Reshaping an antibody against a Bacillus group-specific protein

The target is a group-specific protein from Bacillus: MDQDKERRIGVLTEMLKDKIESIEKRNATHVYDEVNEAFGKHMAFILSKEEFSHFTVADLKPVSDVLVDFQNRYSKRCEV

The starting antibody Fv, with its heavy chain (HC) and light chain (LC) each numbered sequentially: VH: EVQLVESGGGLVQPGGSLRLSCAASGFYLLLFKMVWVRQAPGKGLEWVAFIQLDENQKYYADTMKGRFTISRDNSKNTLYLQMNSLRAEDTAVYYCTRGTVFGFTLDVWGQGTLVTVSS VL: DIQMTQSPSSLSASVGDRVTITCSASSSVRYIYWYQQKPGKSPKPWIYRTSNLESGVPSRFSGSGSGTDFTLTISSLQPEDFATYYCQHSTYSSLTFGQGTKVEIK

Folding the sequences together gives this model.
């Protein structure tokens, strides 16, 4: 992974972690779910932008790991 | 442009096997959960299987367990459904669809591929 | 697994009518999702998390409910609303659709 890709992935990864921690700290179920859905739609939009079109699966692994970790925690919390 | 395209459908005899593919473009498959949904002619939507972001976490409708296997190849950006021991009741249009990471909306759908199981 | 039962299975109504479709879960669920499907087309996401309209969905549509009972309402039916509507629920490990409600214009 070149230095520009690594920097962009690092910035995105830290932004995701900070957003997730902020959401979890608010810890009111209805606020958590509403913010989480809007965040998910925003993330789907960002990750679909052409500026990431040249990234490989290996480049995106750190982003995937953060999302998998959050999904696992979210699923246990909101299980029905 | 975000797109899903299914392929691999066709006519197959009962007891036969078929492998469906779903090619994704405009997004990275590894960042989403992916789902197979089918629709028999004139009938409603029926969930078949889905695979979470963690590709080791695969889930199936009860009627498909043991016969169908969902998988994906993130490097090829392609989702698969291996269907074995096919029955007439499996005749349907098979859709692949994308699940949102933090919710349960199926937000992008392919056009579907027709599977016909007949003697 | 939770089963989703829609009512009615089909209905006919005139342009301008108020239409209500119900979706009942076999046990309490937190959120449901609605999809619109026109003949020969793939389903479209329509309402997410019970009451939120997807982008481009006309404001005459609304969703409501909690627990086991949920509704999709069209306040003034239009010709383009002719479609089949599906409710859906999902957990981390399962996904269930209602059997669908076909809406026909008289």
């Amino acid at each position: 992974m070149d230095q520009d890709k690594e920097r962009r992935i690092g910035v995105l990864t830290e932004m995701l972690k900070d957003k997730i921690e902020s959401i979890e700290k608010r810890n009111a179920t209805h606020v958590y779910d509403e913010v989480n859905e809007a965040f998910g739609k925003h993330m789907a939009f960002i990750l679909s932008k052409e500026e990431f079109s040249h990234f490989t699966v290996a480049d995106l692994k750190p982003v995937s790991d953060v999302l998998v970790d959050f999904q696992n925690r979210y699923s246990k919390r909101c299980e029905v | 442009e975000v797109q899903l395209v299914e392929s691999g459908g066709g006519l197959v005899q009962p007891g036969g096997s078929l492998r469906l593919s779903c090619a994704a473009s405009g997004f990275y498959l590894l960042l989403f959960k992916m789902v197979w949904v089918r629709q028999a002619p004139g009938k409603g939507l029926e969930w078949v299987a889905f695979i979470q972001l963690d590709e080791n976490q695969k889930y199936y409708a009860d009627t498909m367990k043991g016969r169908f296997t969902i998988s994906r190849d993130n490097s090829k950006n392609t989702l698969y459904l291996q269907m074995n021991s096919l029955r007439a009741e499996d005749t349907a249009v098979y859709y692949c669809t994308r699940g949102t990471v933090f919710g349960f909306t199926l937000d992008v759908w392919g056009q579907g591929t027709l599977v016909t199981v007949s003697s | 697994d939770i089963q989703m039962t829609q009512s009615p299975s089909s209905l006919s109504a005139s342009v301008g009518d108020r239409v209500t479709i119900t979706c009942s879960a076999s046990s309490s669920v937190r959120y449901i999702y609605w999809y619109q499907q026109k003949p020969g087309k793939s389903p479209k996401p329509w309402i997410y998390r019970t009451s939120n309209l997807e982008s481009g969905v006309p404001s005459r549509f609304s969703g409501s409910g909690s627990g086991t009972d949920f509704t999709l309402t069209i306040s003034s039916l239009q010709p383009e609303d002719f479609a089949t509507y599906y409710c859906q629920h999902s957990t981390y490990s399962s996904l269930t659709f209602g059997q669908g409600t076909k809406v026909e214009i008289k």

Nothing here is measured in a lab: all structures are predicted, and each effect is judged from the modelled interface.

What happens with HC F102->Q? This CDR-H3 phenylalanine lies against the target's N36, F39, G40, L67 and F70, and its backbone hydrogen bonds to N36. Predicted affinity decreases sharply, and the model can no longer place the antibody reliably. The ring probably fills a largely hydrophobic pocket between target helices, where a polar amide would be a poor substitute.

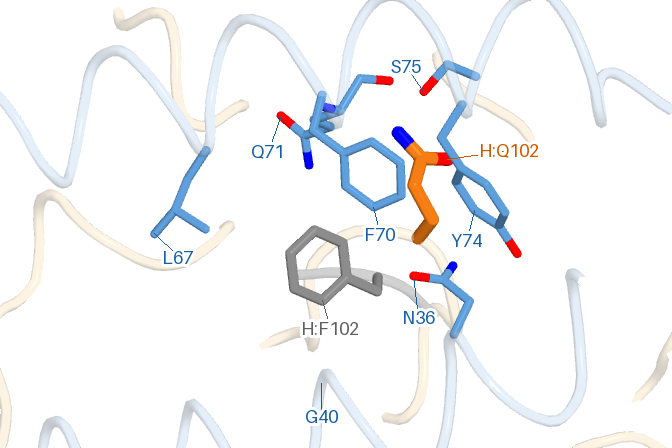
HC F102->Q on the earlier pose, with the old side chain in gray, the new one in orange and target residues, including N36, L67 and F70, in blue. Here and below, any dashes link polar atoms that lie close in one sampled model; the description keeps to bonds found in a majority of the models.

Can CDR-H1 take a charge, as in HC L30->R? The leucine rests against the target's L60 and S64. The modelled interaction gets much weaker, and no dependable binding geometry emerges. A long, charged side chain is likely a bad match for the nonpolar surface around L60.

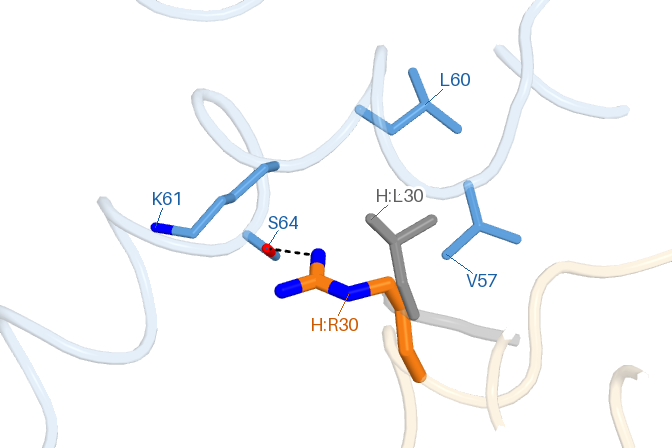
HC L30->R beside the target's V57, L60, K61 and S64.

How about exchanging one positive residue for another, HC R98->K? This arginine, at the base of CDR-H3, only grazes the target's A44 and S48. Predicted affinity is essentially unchanged. The lysine makes no lasting contact, and although a few contacts shift elsewhere, the position seems peripheral to the interface. The starting design remains the baseline.

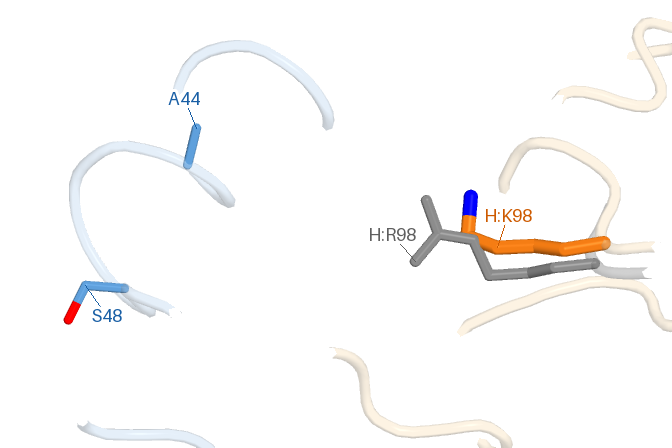
HC R98->K with the target's A44 and S48.

What does the framework replacement LC Y48->V do? The tyrosine leans on the target's E37 and K41. The modelled interaction gets weaker, and the predicted arrangement becomes too uncertain to read contacts from. A short valine probably cannot cover these long side chains as an aromatic ring does.

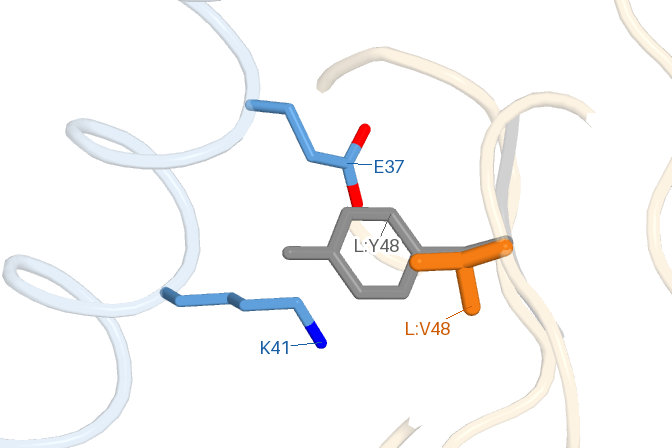
LC Y48->V on the earlier pose, near the target's E37 and K41.

What comes of combining HC T100->S, HC V101->I and LC R49->Q? In CDR-H3, the threonine brushes the target's E37 and the valine touches L67. The CDR-L2 arginine lies along the target's D33 and E37, forming a salt bridge with the latter. Predicted affinity increases, and this variant becomes the baseline.

HC S100 now hydrogen bonds to E37, and HC I101 reaches M43. LC Q49 gives up the salt bridge but stays against D33 and E37, adding hydrogen bonds to the target's backbone at Y32, D33 and E34. An amide can both donate and accept hydrogen bonds, which may suit this loop, but the gain cannot be assigned to any one replacement.

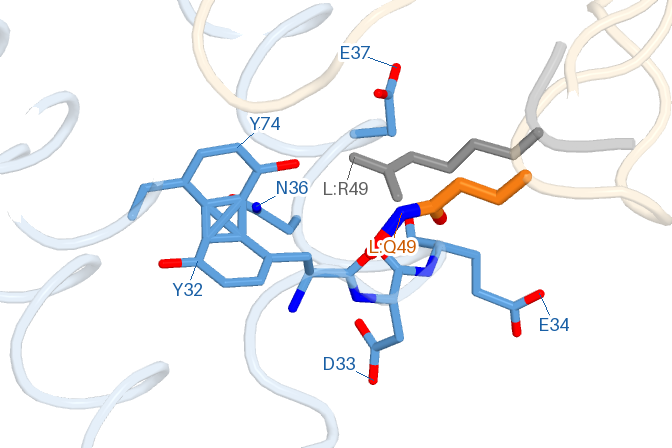
LC R49->Q among the target's Y32, D33, E34, N36 and E37.

Where does HC Y28->P lead? This CDR-H1 tyrosine contacts the target's F52, F55 and L60 and hydrogen bonds to the backbone of F52 and F55. The modelled interaction gets stronger, so the proline is carried forward. It settles against the target's L47 and L60, while HC F32 picks up L47 and HC V2 meets S48. The tyrosine's hydrogen bonds are gone, as is the one from HC S100 to E37. Proline may compensate by stiffening the loop and letting it sit closer to the hydrophobic surface.

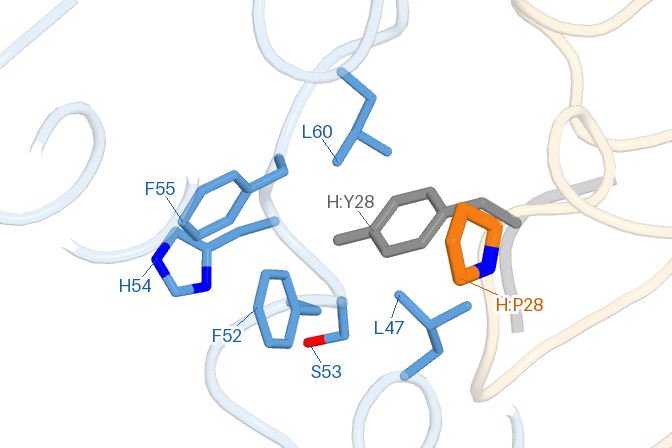
HC Y28->P with the target's L47, F52, F55 and L60.

And HC Q52->Y, in CDR-H2? The glutamine both touches and hydrogen bonds to the target's Q71. Predicted affinity increases, giving a new baseline. The tyrosine lies against Q71 without the hydrogen bond, and LC Y92 loses its own contact with that residue. A broad ring covering the glutamine may be worth more than an exposed hydrogen bond that competes with water.

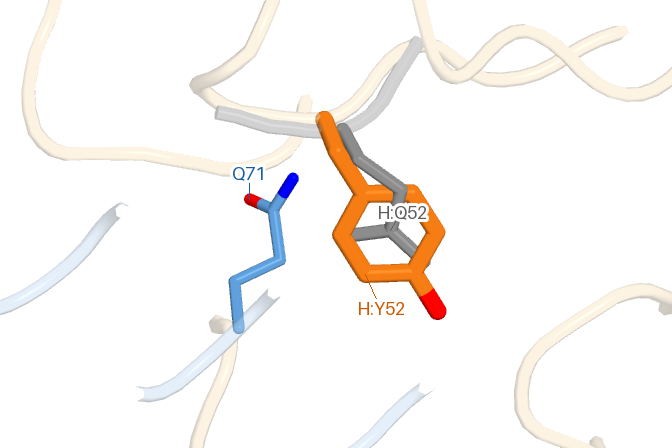
HC Q52->Y next to the target's Q71.

What is the effect of adding a methyl group through HC G103->A? This CDR-H3 glycine makes only glancing contact with the target's V35 and E37. Here the modelled interaction gets weaker. The alanine touches E37, and HC Q57 gains a hydrogen bond to Q71, but HC F102 loses contact with the target's L16, and the backbones of HC F102 and HC T105 both lose hydrogen bonds to E37. Glycine probably permits a close fit or a loop shape that alanine disturbs.

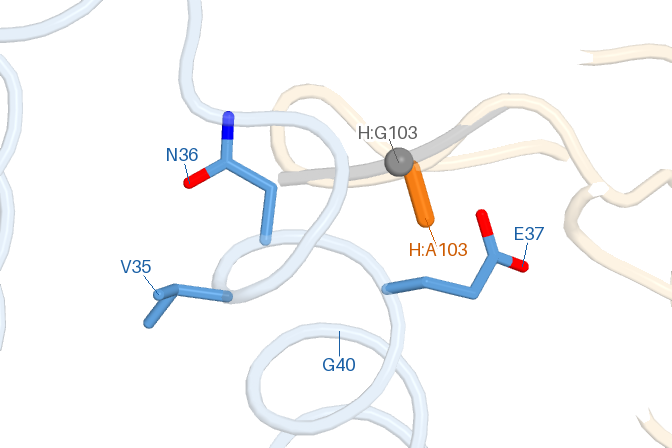
HC G103->A beside the target's V35, N36, E37 and G40.

Does LC N52->H make a difference? The asparagine, in CDR-L2, has no persistent contact with the target. Predicted affinity stays about level, and the baseline stands. The histidine reaches the target's E34, LC R30 hydrogen bonds to H30, and LC Y92 engages E79, while HC F102 loses its backbone hydrogen bond to E37. These changes may cancel out, or contacts at the rim may simply count for little.

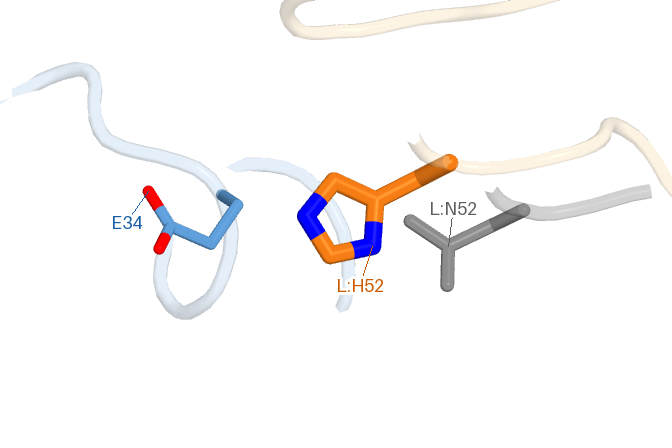
HC-partnered light chain replacement LC N52->H next to the target's E34.

What about LC Y92->L, in CDR-L3? The tyrosine sits against the target's S75. The modelled interaction holds roughly steady, and the replacement is not kept. Leucine touches the target's Y74 and C78 instead, and HC Q57 gains a hydrogen bond to Q71. This edge of the site apparently accommodates either an aromatic or an aliphatic side chain.

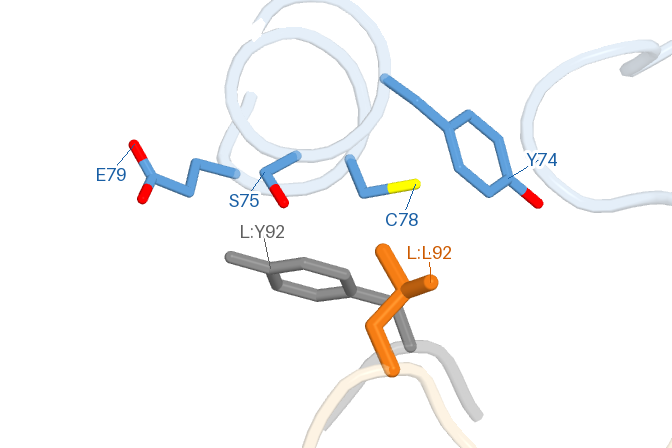
LC Y92->L with the target's Y74, S75, C78 and E79.

How does a different ring fare in HC Y52->H? The baseline tyrosine rests on the target's Q71. Predicted affinity decreases. Histidine keeps that contact and adds a hydrogen bond to Q71, while HC Q57 loses one to N72. Both glutamine and histidine hydrogen bond to Q71 from this position, yet both trail tyrosine, which suggests that the larger, less polar ring is what counts.

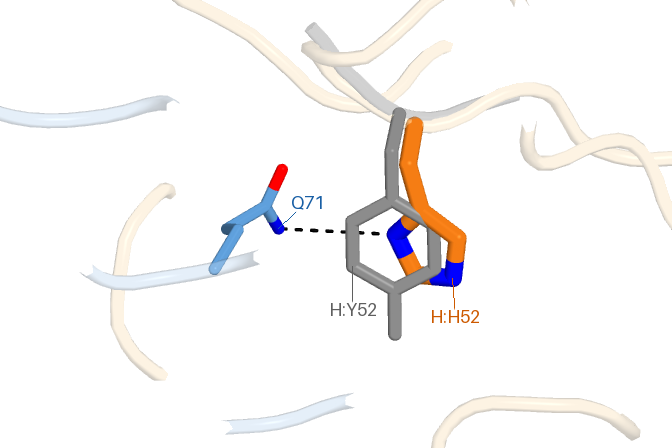
HC Y52->H next to the target's Q71.

What follows from pairing HC F32->R with LC Y92->K? The CDR-H1 phenylalanine covers the target's A44 and L47, and the tyrosine touches S75. The modelled interaction gets far weaker, leaving no trustworthy picture of the complex. Putting arginine against a nonpolar patch is a plausible cause, especially as LC position 92 tolerates leucine. Lysine is not tested there alone, however, so either replacement could be responsible.

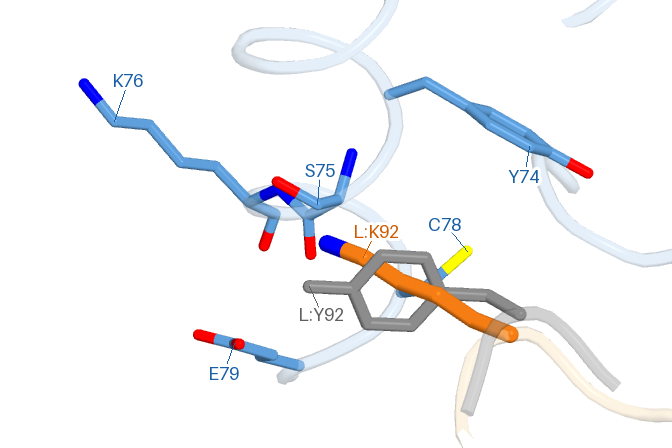
LC Y92->K on the earlier pose, near the target's Y74, S75, K76, C78 and E79.

How does the interface respond to HC F27->Q, HC L53->F and HC D54->Y together? The CDR-H1 phenylalanine skims the target's L47 and S48. In CDR-H2, the leucine contacts L67 and hydrogen bonds to Q71 through its backbone, while the aspartate lightly touches V68, Q71 and N72. Predicted affinity decreases steeply, and the model fails to settle on a docking position. Adjacent new rings may crowd the target helix, or losing HC F27 may unsettle CDR-H1. This variant cannot separate those explanations.

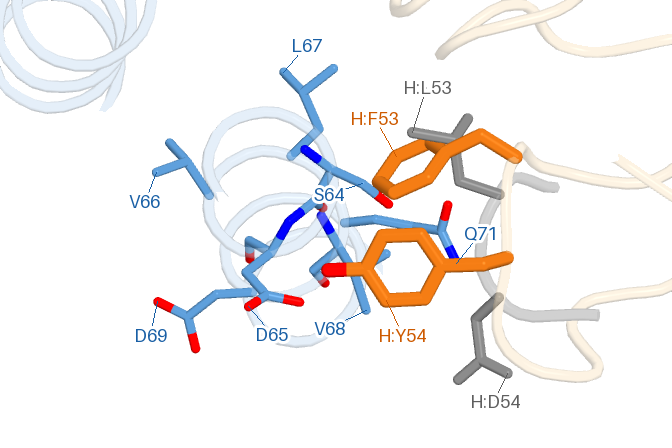
HC L53->F and HC D54->Y on the earlier pose, along the target's S64, L67, V68 and Q71.

What about the set HC L30->A, HC D54->N and HC I101->L? In the baseline, the leucine touches the target's V57 and L60, the aspartate sits at the fringe of V68, Q71 and N72, and the isoleucine meets L67, F70 and Q71. The modelled interaction gets much weaker.

HC A30 no longer holds any contact, HC N54 just grazes V68, and HC L101 retains only L67. HC F102 also loses its backbone hydrogen bond to E37, though some new contacts appear elsewhere. Reduced hydrophobic coverage is a likely reason and would fit the earlier arginine result at HC position 30, but no single replacement can be blamed.

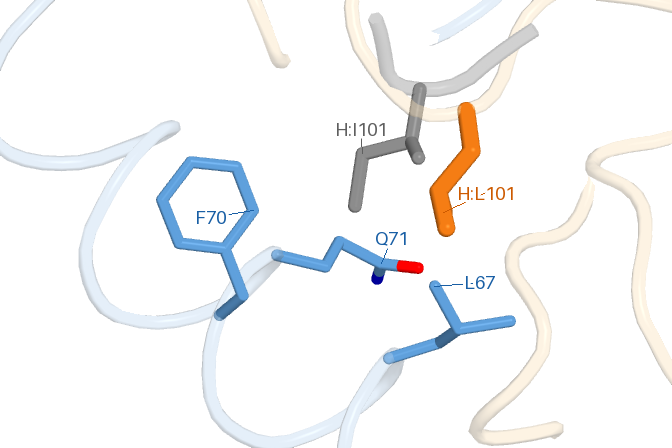
HC I101->L with the target's L67, F70 and Q71.

Does HC Y59->H matter? This CDR-H2 tyrosine makes no consistent contact with the target. Predicted affinity hardly moves, so the baseline is retained. Histidine stays clear of the target too, which probably explains the indifference, although HC F102 does lose its contact with L16.

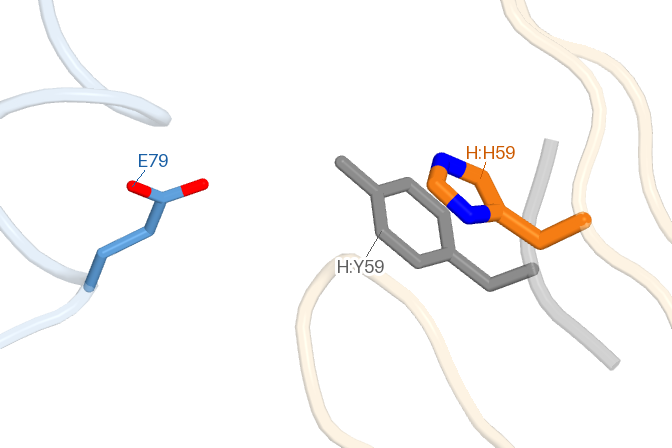
HC Y59->H with the target's E79.

What happens when HC F104->W is joined by LC Y31->R? The CDR-H3 phenylalanine touches the target's V35, and its backbone hydrogen bonds to E37. The CDR-L1 tyrosine only brushes D33. The modelled interaction gets stronger, and both replacements are kept.

The tryptophan lies against the target's Y32 and hydrogen bonds to the backbone of C78, while the arginine forms a salt bridge with E34. HC S100 regains its hydrogen bond to E37, though HC F102 loses its backbone bond there and its contact with G40. Tryptophan offers a hydrogen bond donor that phenylalanine lacks, and arginine complements an acidic stretch, so either or both could account for the gain.

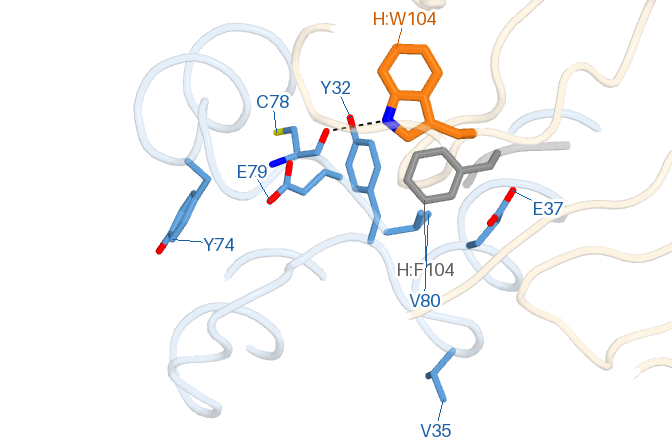
HC F104->W among the target's Y32, V35, E37, C78 and V80.

That variant is the best overall, with a confidently modelled interface and a predicted affinity far above that of the starting design. It carries HC Y28->P, Q52->Y, T100->S, V101->I and F104->W, along with LC Y31->R and R49->Q.

Its sequence is: VH: EVQLVESGGGLVQPGGSLRLSCAASGFPLLLFKMVWVRQAPGKGLEWVAFIYLDENQKYYADTMKGRFTISRDNSKNTLYLQMNSLRAEDTAVYYCTRGSIFGWTLDVWGQGTLVTVSS VL: DIQMTQSPSSLSASVGDRVTITCSASSSVRRIYWYQQKPGKSPKPWIYQTSNLESGVPSRFSGSGSGTDFTLTISSLQPEDFATYYCQHSTYSSLTFGQGTKVEIK

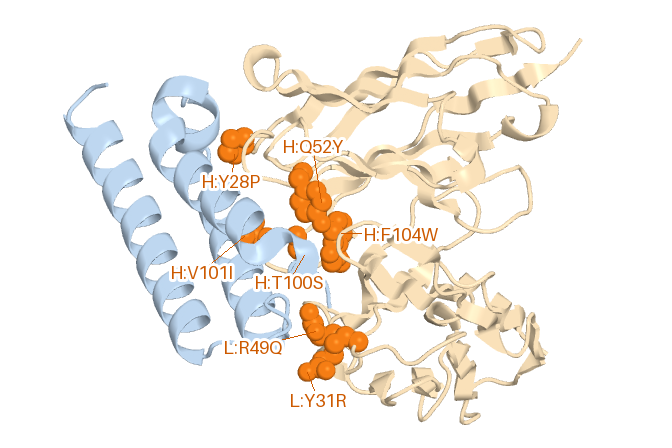
The final complex, with the target in pale blue, the antibody in pale orange and the side chains that differ from the start as orange spheres.

So what does this target want from a binder? The predictions favor a hydrophobic center, with phenylalanine at HC 102 reaching the target's L16, I23, F39, L67 and F70, and glycine beside it at HC 103. They also favor a nonpolar CDR-H1, where HC P28, L30, L31 and F32 cover the surface formed by the target's A44, L47, V57, L60 and L67. In CDR-H2, tyrosine at HC 52 is preferred over the target's Q71, while HC L53 lies against L67 and V68.

On the polar side, the best model surrounds the target's E37 with hydrogen bonds from HC S100, HC T105, LC Y33 and LC Q49, and with the ring of LC Y48. It pairs LC R31 with the target's E34 and LC E54 with K41, and places HC W104 against the target's Y32. Several of these residues arrive in groups or are never varied, so their individual worth is uncertain.

The predictions argue against charged or polar side chains on the hydrophobic patches, a side chain at HC 103, and a smaller residue at HC 52 or LC 48. The single replacements tried at HC 59, HC 98, LC 52 and LC 92 make little difference to predicted affinity, even where they add contacts.